Recognition of a YmaF family protein by an antibody Fv

Target, a YmaF family protein from Bacillales (possibly one domain of it): MHDHEIEQMKWMGRNVHVHQYSTQTSVNDGHSHTVQGTTSPVKNTMGHVHNYEGTTTFDDGHVHRFSGTTGPPIYSADGTHYHMLTGTTTFNDGHTHQYTGWTGKNVSG

Starting Fv, heavy and light variable domains: VH: QVQLQESGPGLVKPSETLSLTCTVSGGSISNARNLWGWIRQPPGKGLEWIGSIFYYGITNYNPSLKSRVTISVDTSKNQFSLKMNSMTAADTAVYYCARDDIVYDDELGNPTLTGFDYWGQGTLVTVSS VL: QSALTQPPSVSGAPGQRVAISCTGSSANIGAGTLVHWYQQLPRTAPKLLIYGNNKRPSGVPDRFSGSQSGTSASLVITGLQPEDEADYFCQSEIQGLAIQVFGTGTKVTVL

A model of the two together, with the target as the first chain:
Amino acid sequence: MHDHEIEQMKWMGRNVHVHQYSTQTSVNDGHSHTVQGTTSPVKNTMGHVHNYEGTTTFDDGHVHRFSGTTGPPIYSADGTHYHMLTGTTTFNDGHTHQYTGWTGKNVSG
Amino acid sequence: QVQLQESGPGLVKPSETLSLTCTVSGGSISNARNLWGWIRQPPGKGLEWIGSIFYYGITNYNPSLKSRVTISVDTSKNQFSLKMNSMTAADTAVYYCARDDIVYDDELGNPTLTGFDYWGQGTLVTVSS
Amino acid sequence: QSALTQPPSVSGAPGQRVAISCTGSSANIGAGTLVHWYQQLPRTAPKLLIYGNNKRPSGVPDRFSGSQSGTSASLVITGLQPEDEADYFCQSEIQGLAIQVFGTGTKVTVL
Repeated sequence: MHDHEIEQMKWMGRNVHVHQYSTQTSVNDGHSHTVQGTTSPVKNTMGHVHNYEGTTTFDDGHVHRFSGTTGPPIYSADGTHYHMLTGTTTFNDGHTHQYTGWTGKNVSG
Repeated sequence: QVQLQESGPGLVKPSETLSLTCTVSGGSISNARNLWGWIRQPPGKGLEWIGSIFYYGITNYNPSLKSRVTISVDTSKNQFSLKMNSMTAADTAVYYCARDDIVYDDELGNPTLTGFDYWGQGTLVTVSS
Repeated sequence: QSALTQPPSVSGAPGQRVAISCTGSSANIGAGTLVHWYQQLPRTAPKLLIYGNNKRPSGVPDRFSGSQSGTSASLVITGLQPEDEADYFCQSEIQGLAIQVFGTGTKVTVL
């Protein structure tokens, strides 16, 4: 690990945050999946967004993949914030699922 | 206190486009916690959600109306608008603008919508030749 | 995507209890999406009465209460007052889609 990477990790560790998320997809073909994971780390700047990606839970004998970018931060009264996720999964097993959900609050490293 | 007011024509000819504007006062439309919605009610009938918009441009529409509806926001005027193409007699209704709010629900451990807590007075739009 | 089903009307005498059902499906209320309730007095805009299944906004009397179980929700009015004569609508969201669905509406008549 080079000195520059170590310095960036220390600096980013002080100023970056992530969000956990867990939300249900739309019901298609009589089932749904859970879209869950942790967003990319980002600095808490005005109007920031996070990237996210992953694989849904295994339900009805299959999974889907998902990826996207959150909405901007929504601040609560105590100064913590969260973001909206919305998107469509990959086409698997003859269908897709849509999802609209929210992250949990920001978590610093 | 937040207030909403619809404005636009009360009469629209068949096949033409309805254009309504909602003016928000007593608060800013540029708030990530709020969705700004349009709901309609045909005379003597129930409520139908048309769509909602965040001030930064993300929209959600009623699938049955999506092909002919556009909702937009003008943050400089503190307004949001509804355009609905190809109007027919079935579209005669009172049109409301309304605000939806996002709060953290401790029971669910997630943010959630509270439902529409502020409504405009409504404006009757009649589609007639 | 069908409207949520409500009885067309219910009635009660002053001081009595009335209940209004709101029936959805496994795709909305049955999936755990929250239910909101609105009161609409004649010739006025709807007013938020109950949100998040069972929470009252400031200024709503505690004789109004909400609950949810399975694919249905219920609004209960105890100590019925003449001013409660109005139309009542439920609302929920379709799971995963952020699509809002209103109930068919219930007229409450105070006898």

The site combined strand residues of the target, including Ile74, Tyr82, Met84, Thr100 and Trp102, with loop residues such as Ser26 and Pro72. At the outset, the heavy chain covered the largely hydrophobic part, while light CDR-L3 lay against the more polar stretches from Gln24 to Ser26 and Gln98 to Thr100. Binder residues are labelled heavy or light and numbered sequentially along each chain, and all other residues are the target's.

All structures and binding effects were computed rather than measured, and could be mistaken. Each round altered the best design so far, called the parent, and was judged against it.

1. Light G96N was marked down in predicted affinity, and the parent was kept. Light Gly96, in CDR-L3, had formed backbone-to-backbone hydrogen bonds with target Tyr99 and Thr100. The asparagine variant could not be placed reliably, so its contacts were unknown. Such a close approach of two backbones may have left little room for a side chain, or required a conformation easiest for glycine.

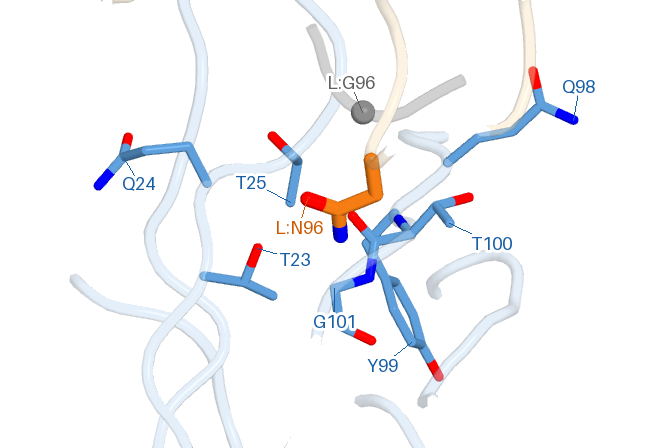
Light G96N, overlaid on the parent's pose near target Gln24, Tyr99 and Thr100, with the old residue gray, the new one orange and the target's residues blue. Throughout, dashed lines are the polar contacts of just the one model drawn; the text goes by what most predictions agree on, which may be fewer bonds.

2. With heavy F54L, the Fv was expected to bind more tightly, and it became the parent. This CDR-H2 position rested against target Met84 both before and after. The smaller, branched leucine may have fitted the flexible methionine better than a flat ring did. The contacts alone did not explain the gain, since heavy Tyr104 lost touch with Lys105 and light Gly96 lost its hydrogen bond to Tyr99.

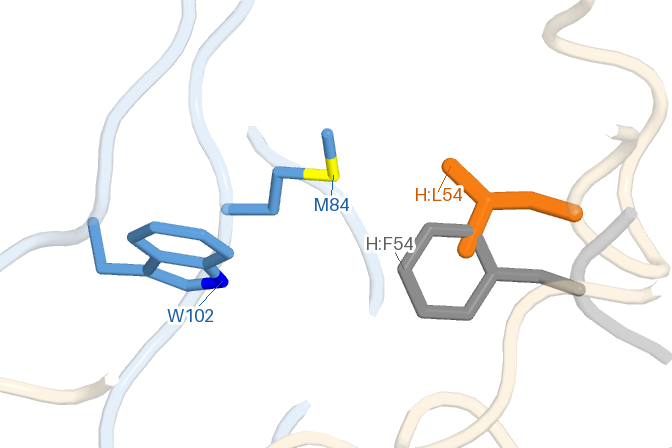
Heavy F54L beside target Met84 and Trp102.

3. The predicted effect of heavy I102F was a large reduction in binding, and the change was discarded. Heavy Ile102, in CDR-H3, had nestled against target Tyr82 and Trp102, whereas phenylalanine yielded no dependable binding geometry. Aromatic rings often pair well, but the space beside these two probably suited a more compact side chain.

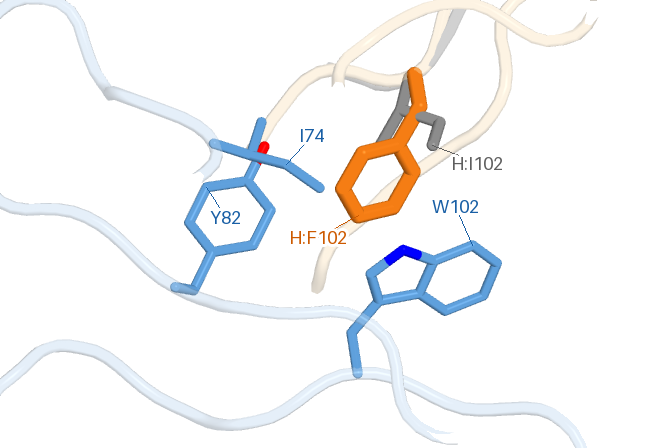
Heavy I102F beside target Ile74, Tyr82 and Trp102.

4. With heavy I102Y and light Q95S, modelled binding weakened greatly, and neither change was kept. In the parent, heavy Ile102 met the two target aromatics, while light Gln95 in CDR-L3 hydrogen-bonded to Gln24 and the backbone of Thr25. The variant's placement was uncertain. Tyrosine may have been too bulky, as suspected for phenylalanine, and serine too short to reach its partners, but the round did not separate these effects.

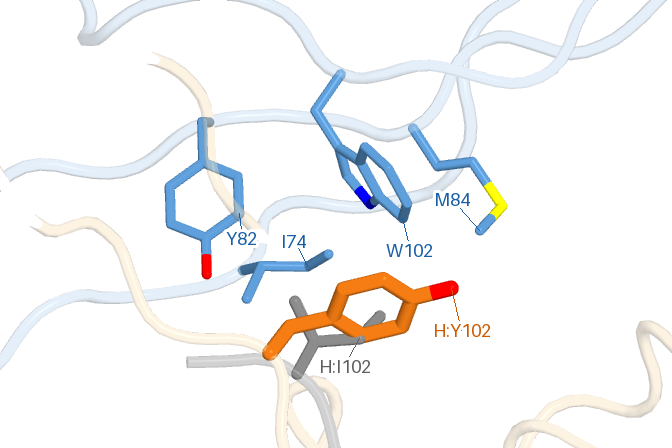
Heavy I102Y among target Ile74, Tyr82, Met84 and Trp102.

5. Heavy I102F together with light G96F registered a steep fall in predicted affinity, leaving the parent in place. Heavy Ile102 had contacted Tyr82 and Trp102, while light Gly96 in this parent only grazed the stretches around Thr25 and Tyr99. No trustworthy arrangement of the new complex emerged. Heavy I102F had been very damaging alone, so the contribution of light G96F could not be judged.

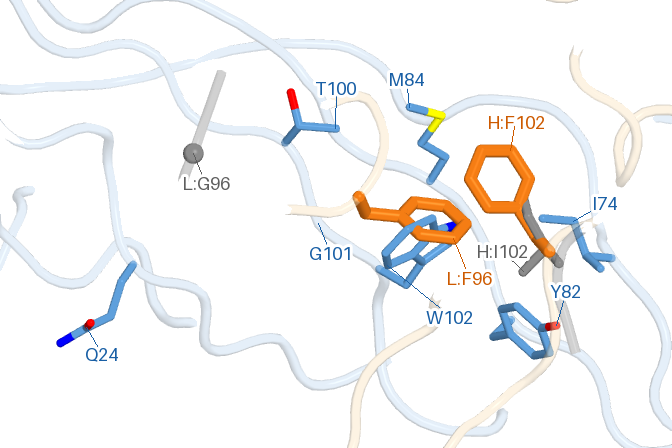
Light G96F and heavy I102F, overlaid on the parent's pose near target Gln24, Tyr82, Thr100 and Trp102.

6. With heavy N110T and T112G, tighter binding was expected, and both changes were carried forward. Neither CDR-H3 position made lasting contact with the target, before or after. Elsewhere, heavy Tyr104 regained Lys105 and light Gln95 settled against Gln24. The benefit was presumably indirect, perhaps through the shape or flexibility of the loop, and could not be assigned to either change.

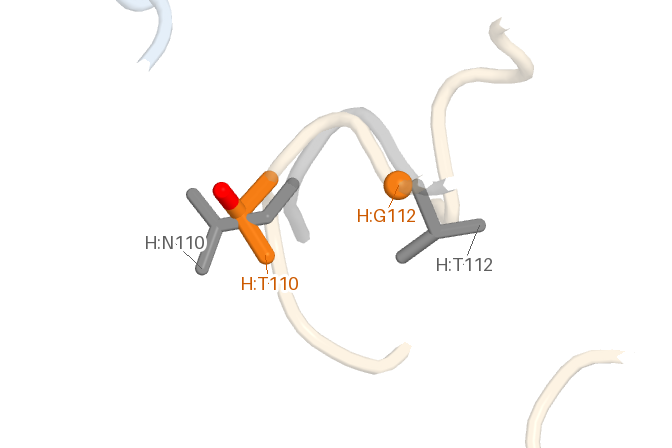
Heavy N110T and T112G, with no target residue near enough to be drawn.

7. What heavy A32P and light A98T did to predicted binding was to reduce it, so the parent stood. In CDR-H1, alanine had only brushed target residues Pro72 to Ile74, and proline pressed against Ile74. In CDR-L3, alanine had rested on Thr100, which threonine scarcely reached. Heavy Ile58 gained contact with Thr86, but heavy Tyr55, Ile102 and Tyr104 parted from Pro72, Tyr82 and Lys105, respectively. The pair appeared to trade local gains for a poorer overall fit.

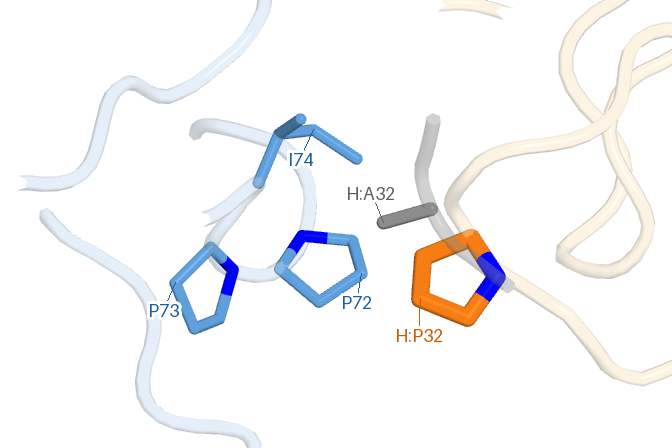
Heavy A32P beside target Pro72, Pro73 and Ile74.

8. With heavy Y56F, the Fv was expected to bind far less tightly, and the change was dropped. The CDR-H2 tyrosine had lain across target Gly71 and Pro72, while phenylalanine kept only Pro72. Heavy Tyr55, Ile102 and Tyr104 lost the same contacts as in the previous round. Only a hydroxyl had been removed, and no hydrogen bond had been identified for it. It may have helped seat the ring on the target loop, though the size of the penalty was not fully explained.

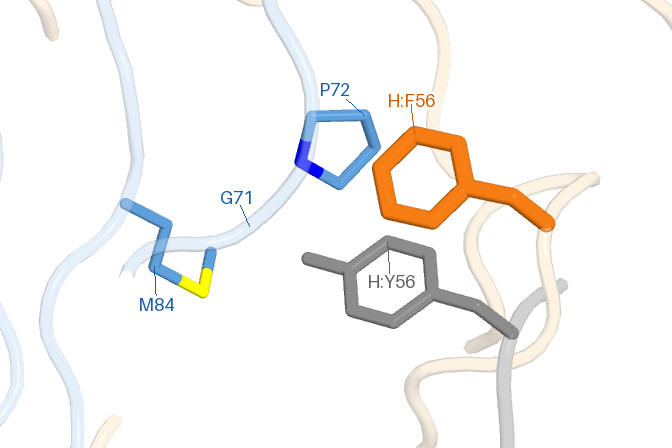
Heavy Y56F beside target Gly71, Pro72 and Met84.

9. Heavy N60F registered a rise in predicted affinity and entered the parent. The CDR-H2 asparagine had made no persistent contact, whereas phenylalanine reached target Thr100. Threonine offers a methyl group as well as a hydroxyl, and the larger, nonpolar side chain probably helped by covering more of that surface without displacing other contacts.

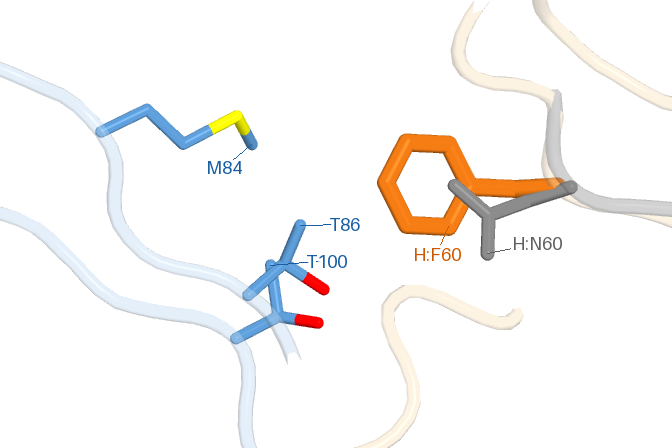
Heavy N60F near target Met84, Thr86 and Thr100.

10. With heavy F60Y and Y104I, computed binding weakened, and both were set aside. Heavy Tyr60 stayed on Thr100 and added a hydrogen bond to Thr86. In CDR-H3, heavy Ile104 kept Tyr82 but exchanged Lys105 for Ser76. Meanwhile heavy Ile102 lost Tyr82 and heavy Leu113 lost Trp102. Looser packing around the target aromatics may have outweighed the new hydrogen bond, although neither change was tested alone.

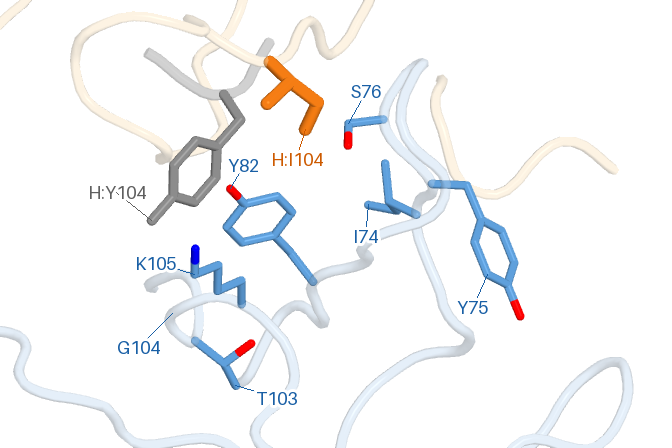
Heavy Y104I among target Ser76, Tyr82 and Lys105.

11. Relative to the parent, heavy P111L did essentially nothing to predicted binding, and the parent was retained. The CDR-H3 proline had contacted Tyr82 and Trp102. Leucine kept both, reached Ile74 and made a backbone hydrogen bond to Trp102, plausibly using the amide hydrogen that proline lacks. However, heavy Ala32, Ile102 and Tyr104 lost Pro72, Tyr82 and Lys105, respectively, and the gains and losses apparently cancelled.

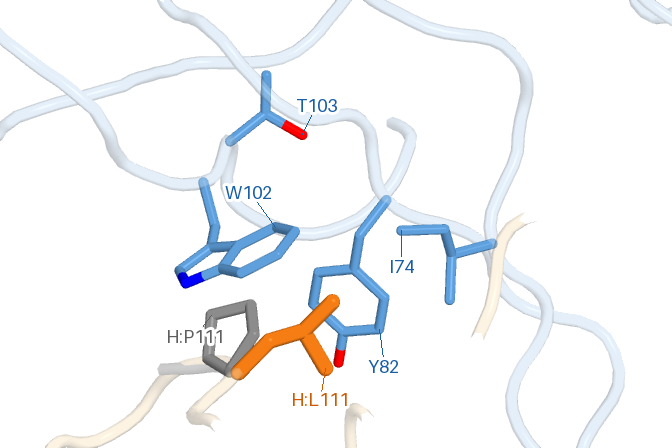
Heavy P111L beside target Ile74, Tyr82 and Trp102.

12. With heavy P111L and light T33Q together, predicted binding improved, and this variant became the parent. Leucine again added the Ile74 contact and the backbone bond to Trp102. Heavy Ile102 and Tyr104 suffered the same losses, but heavy Ala32 now held on to Pro72. Light position 33, in CDR-L1, had no stable target contact as either residue. Comparison with the previous round suggested that the glutamine tipped the balance indirectly, though whether it would help without the leucine was unknown.

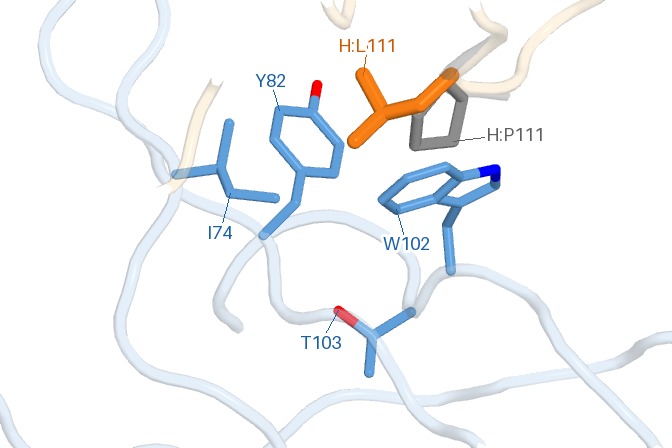
Heavy P111L with target Ile74, Tyr82, Trp102 and Thr103.

13. Light L97G was marked down in computed affinity and was not adopted. The CDR-L3 leucine had leaned on target Ser26 and Gln98, and glycine held neither. Light Gln95 also lost its packing with Gln24 and its bond to the Thr25 backbone, and light Gly96 lost its backbone bond to Thr100. The leucine thus seemed to brace its neighbours. New contacts from heavy Ile58 to Thr86 and heavy Phe60 to Met84 did not compensate.

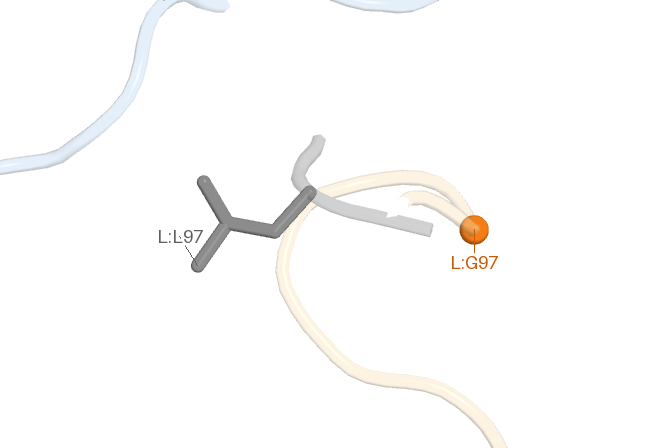
Light L97G, with the parent overlaid on the variant's pose and no target residue near enough to be drawn.

14. With heavy Y56P, much weaker binding was expected, and the parent was kept. Where tyrosine had covered Gly71 and Pro72, proline merely skimmed Pro72. Heavy Tyr55 also left Pro72, and heavy Leu111 lost its hydrogen bond to Trp102, although heavy Phe60 gained Met84. Proline may have distorted CDR-H2, but the large penalty for phenylalanine as well suggested that the whole tyrosine side chain mattered.

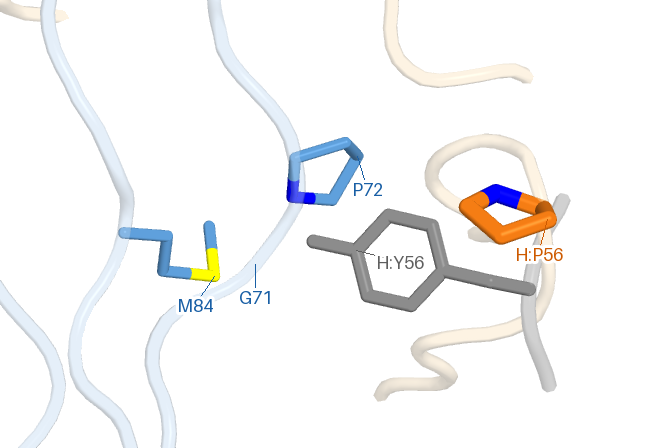
Heavy Y56P beside target Gly71, Pro72 and Met84.

The best design came from round 12 and carried heavy F54L, N60F, N110T, P111L and T112G with light T33Q. It was predicted to bind far better than the starting Fv, and its interface was modelled with confidence.

Final Fv: VH: QVQLQESGPGLVKPSETLSLTCTVSGGSISNARNLWGWIRQPPGKGLEWIGSILYYGITFYNPSLKSRVTISVDTSKNQFSLKMNSMTAADTAVYYCARDDIVYDDELGTLGLTGFDYWGQGTLVTVSS VL: QSALTQPPSVSGAPGQRVAISCTGSSANIGAGQLVHWYQQLPRTAPKLLIYGNNKRPSGVPDRFSGSQSGTSASLVITGLQPEDEADYFCQSEIQGLAIQVFGTGTKVTVL

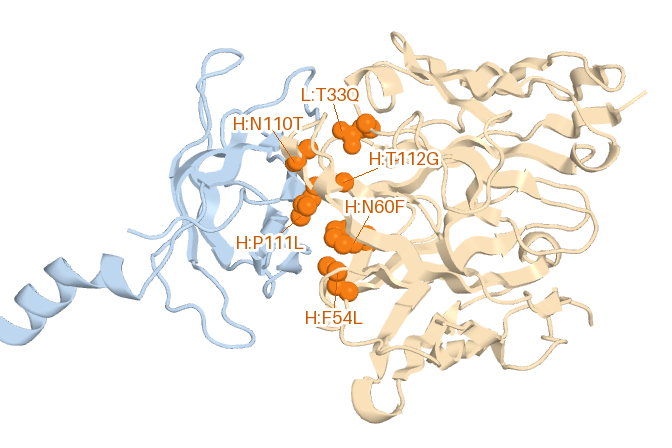
The final complex, with the target pale blue, the binder pale orange and the side chains that differ from the start shown as orange spheres.

Against this target, the predictions favored hydrophobic side chains of well-matched size. In CDR-H2, these were heavy Leu54 on Met84 and heavy Phe60 on Thr100, alongside heavy Tyr56, hydroxyl included, over Gly71 and Pro72. Target Trp102 was met by the aliphatic heavy Ile102, Leu111 and Leu113, although heavy Leu111 bettered proline only in company with light Gln33. On the polar side, the preferred CDR-L3 kept light Gln95 for hydrogen bonding, light Gly96 for close backbone approach, and light Leu97 and Ala98 for packing. Residues without direct contacts also counted, as the pairing of heavy Thr110 and Gly112 showed.

The predictions disfavored an aromatic ring at heavy 102, replacement of heavy Tyr56, enlargement of light Gly96 and removal of the light Leu97 side chain. An added contact or hydrogen bond was no assurance of better predicted binding when packing loosened elsewhere.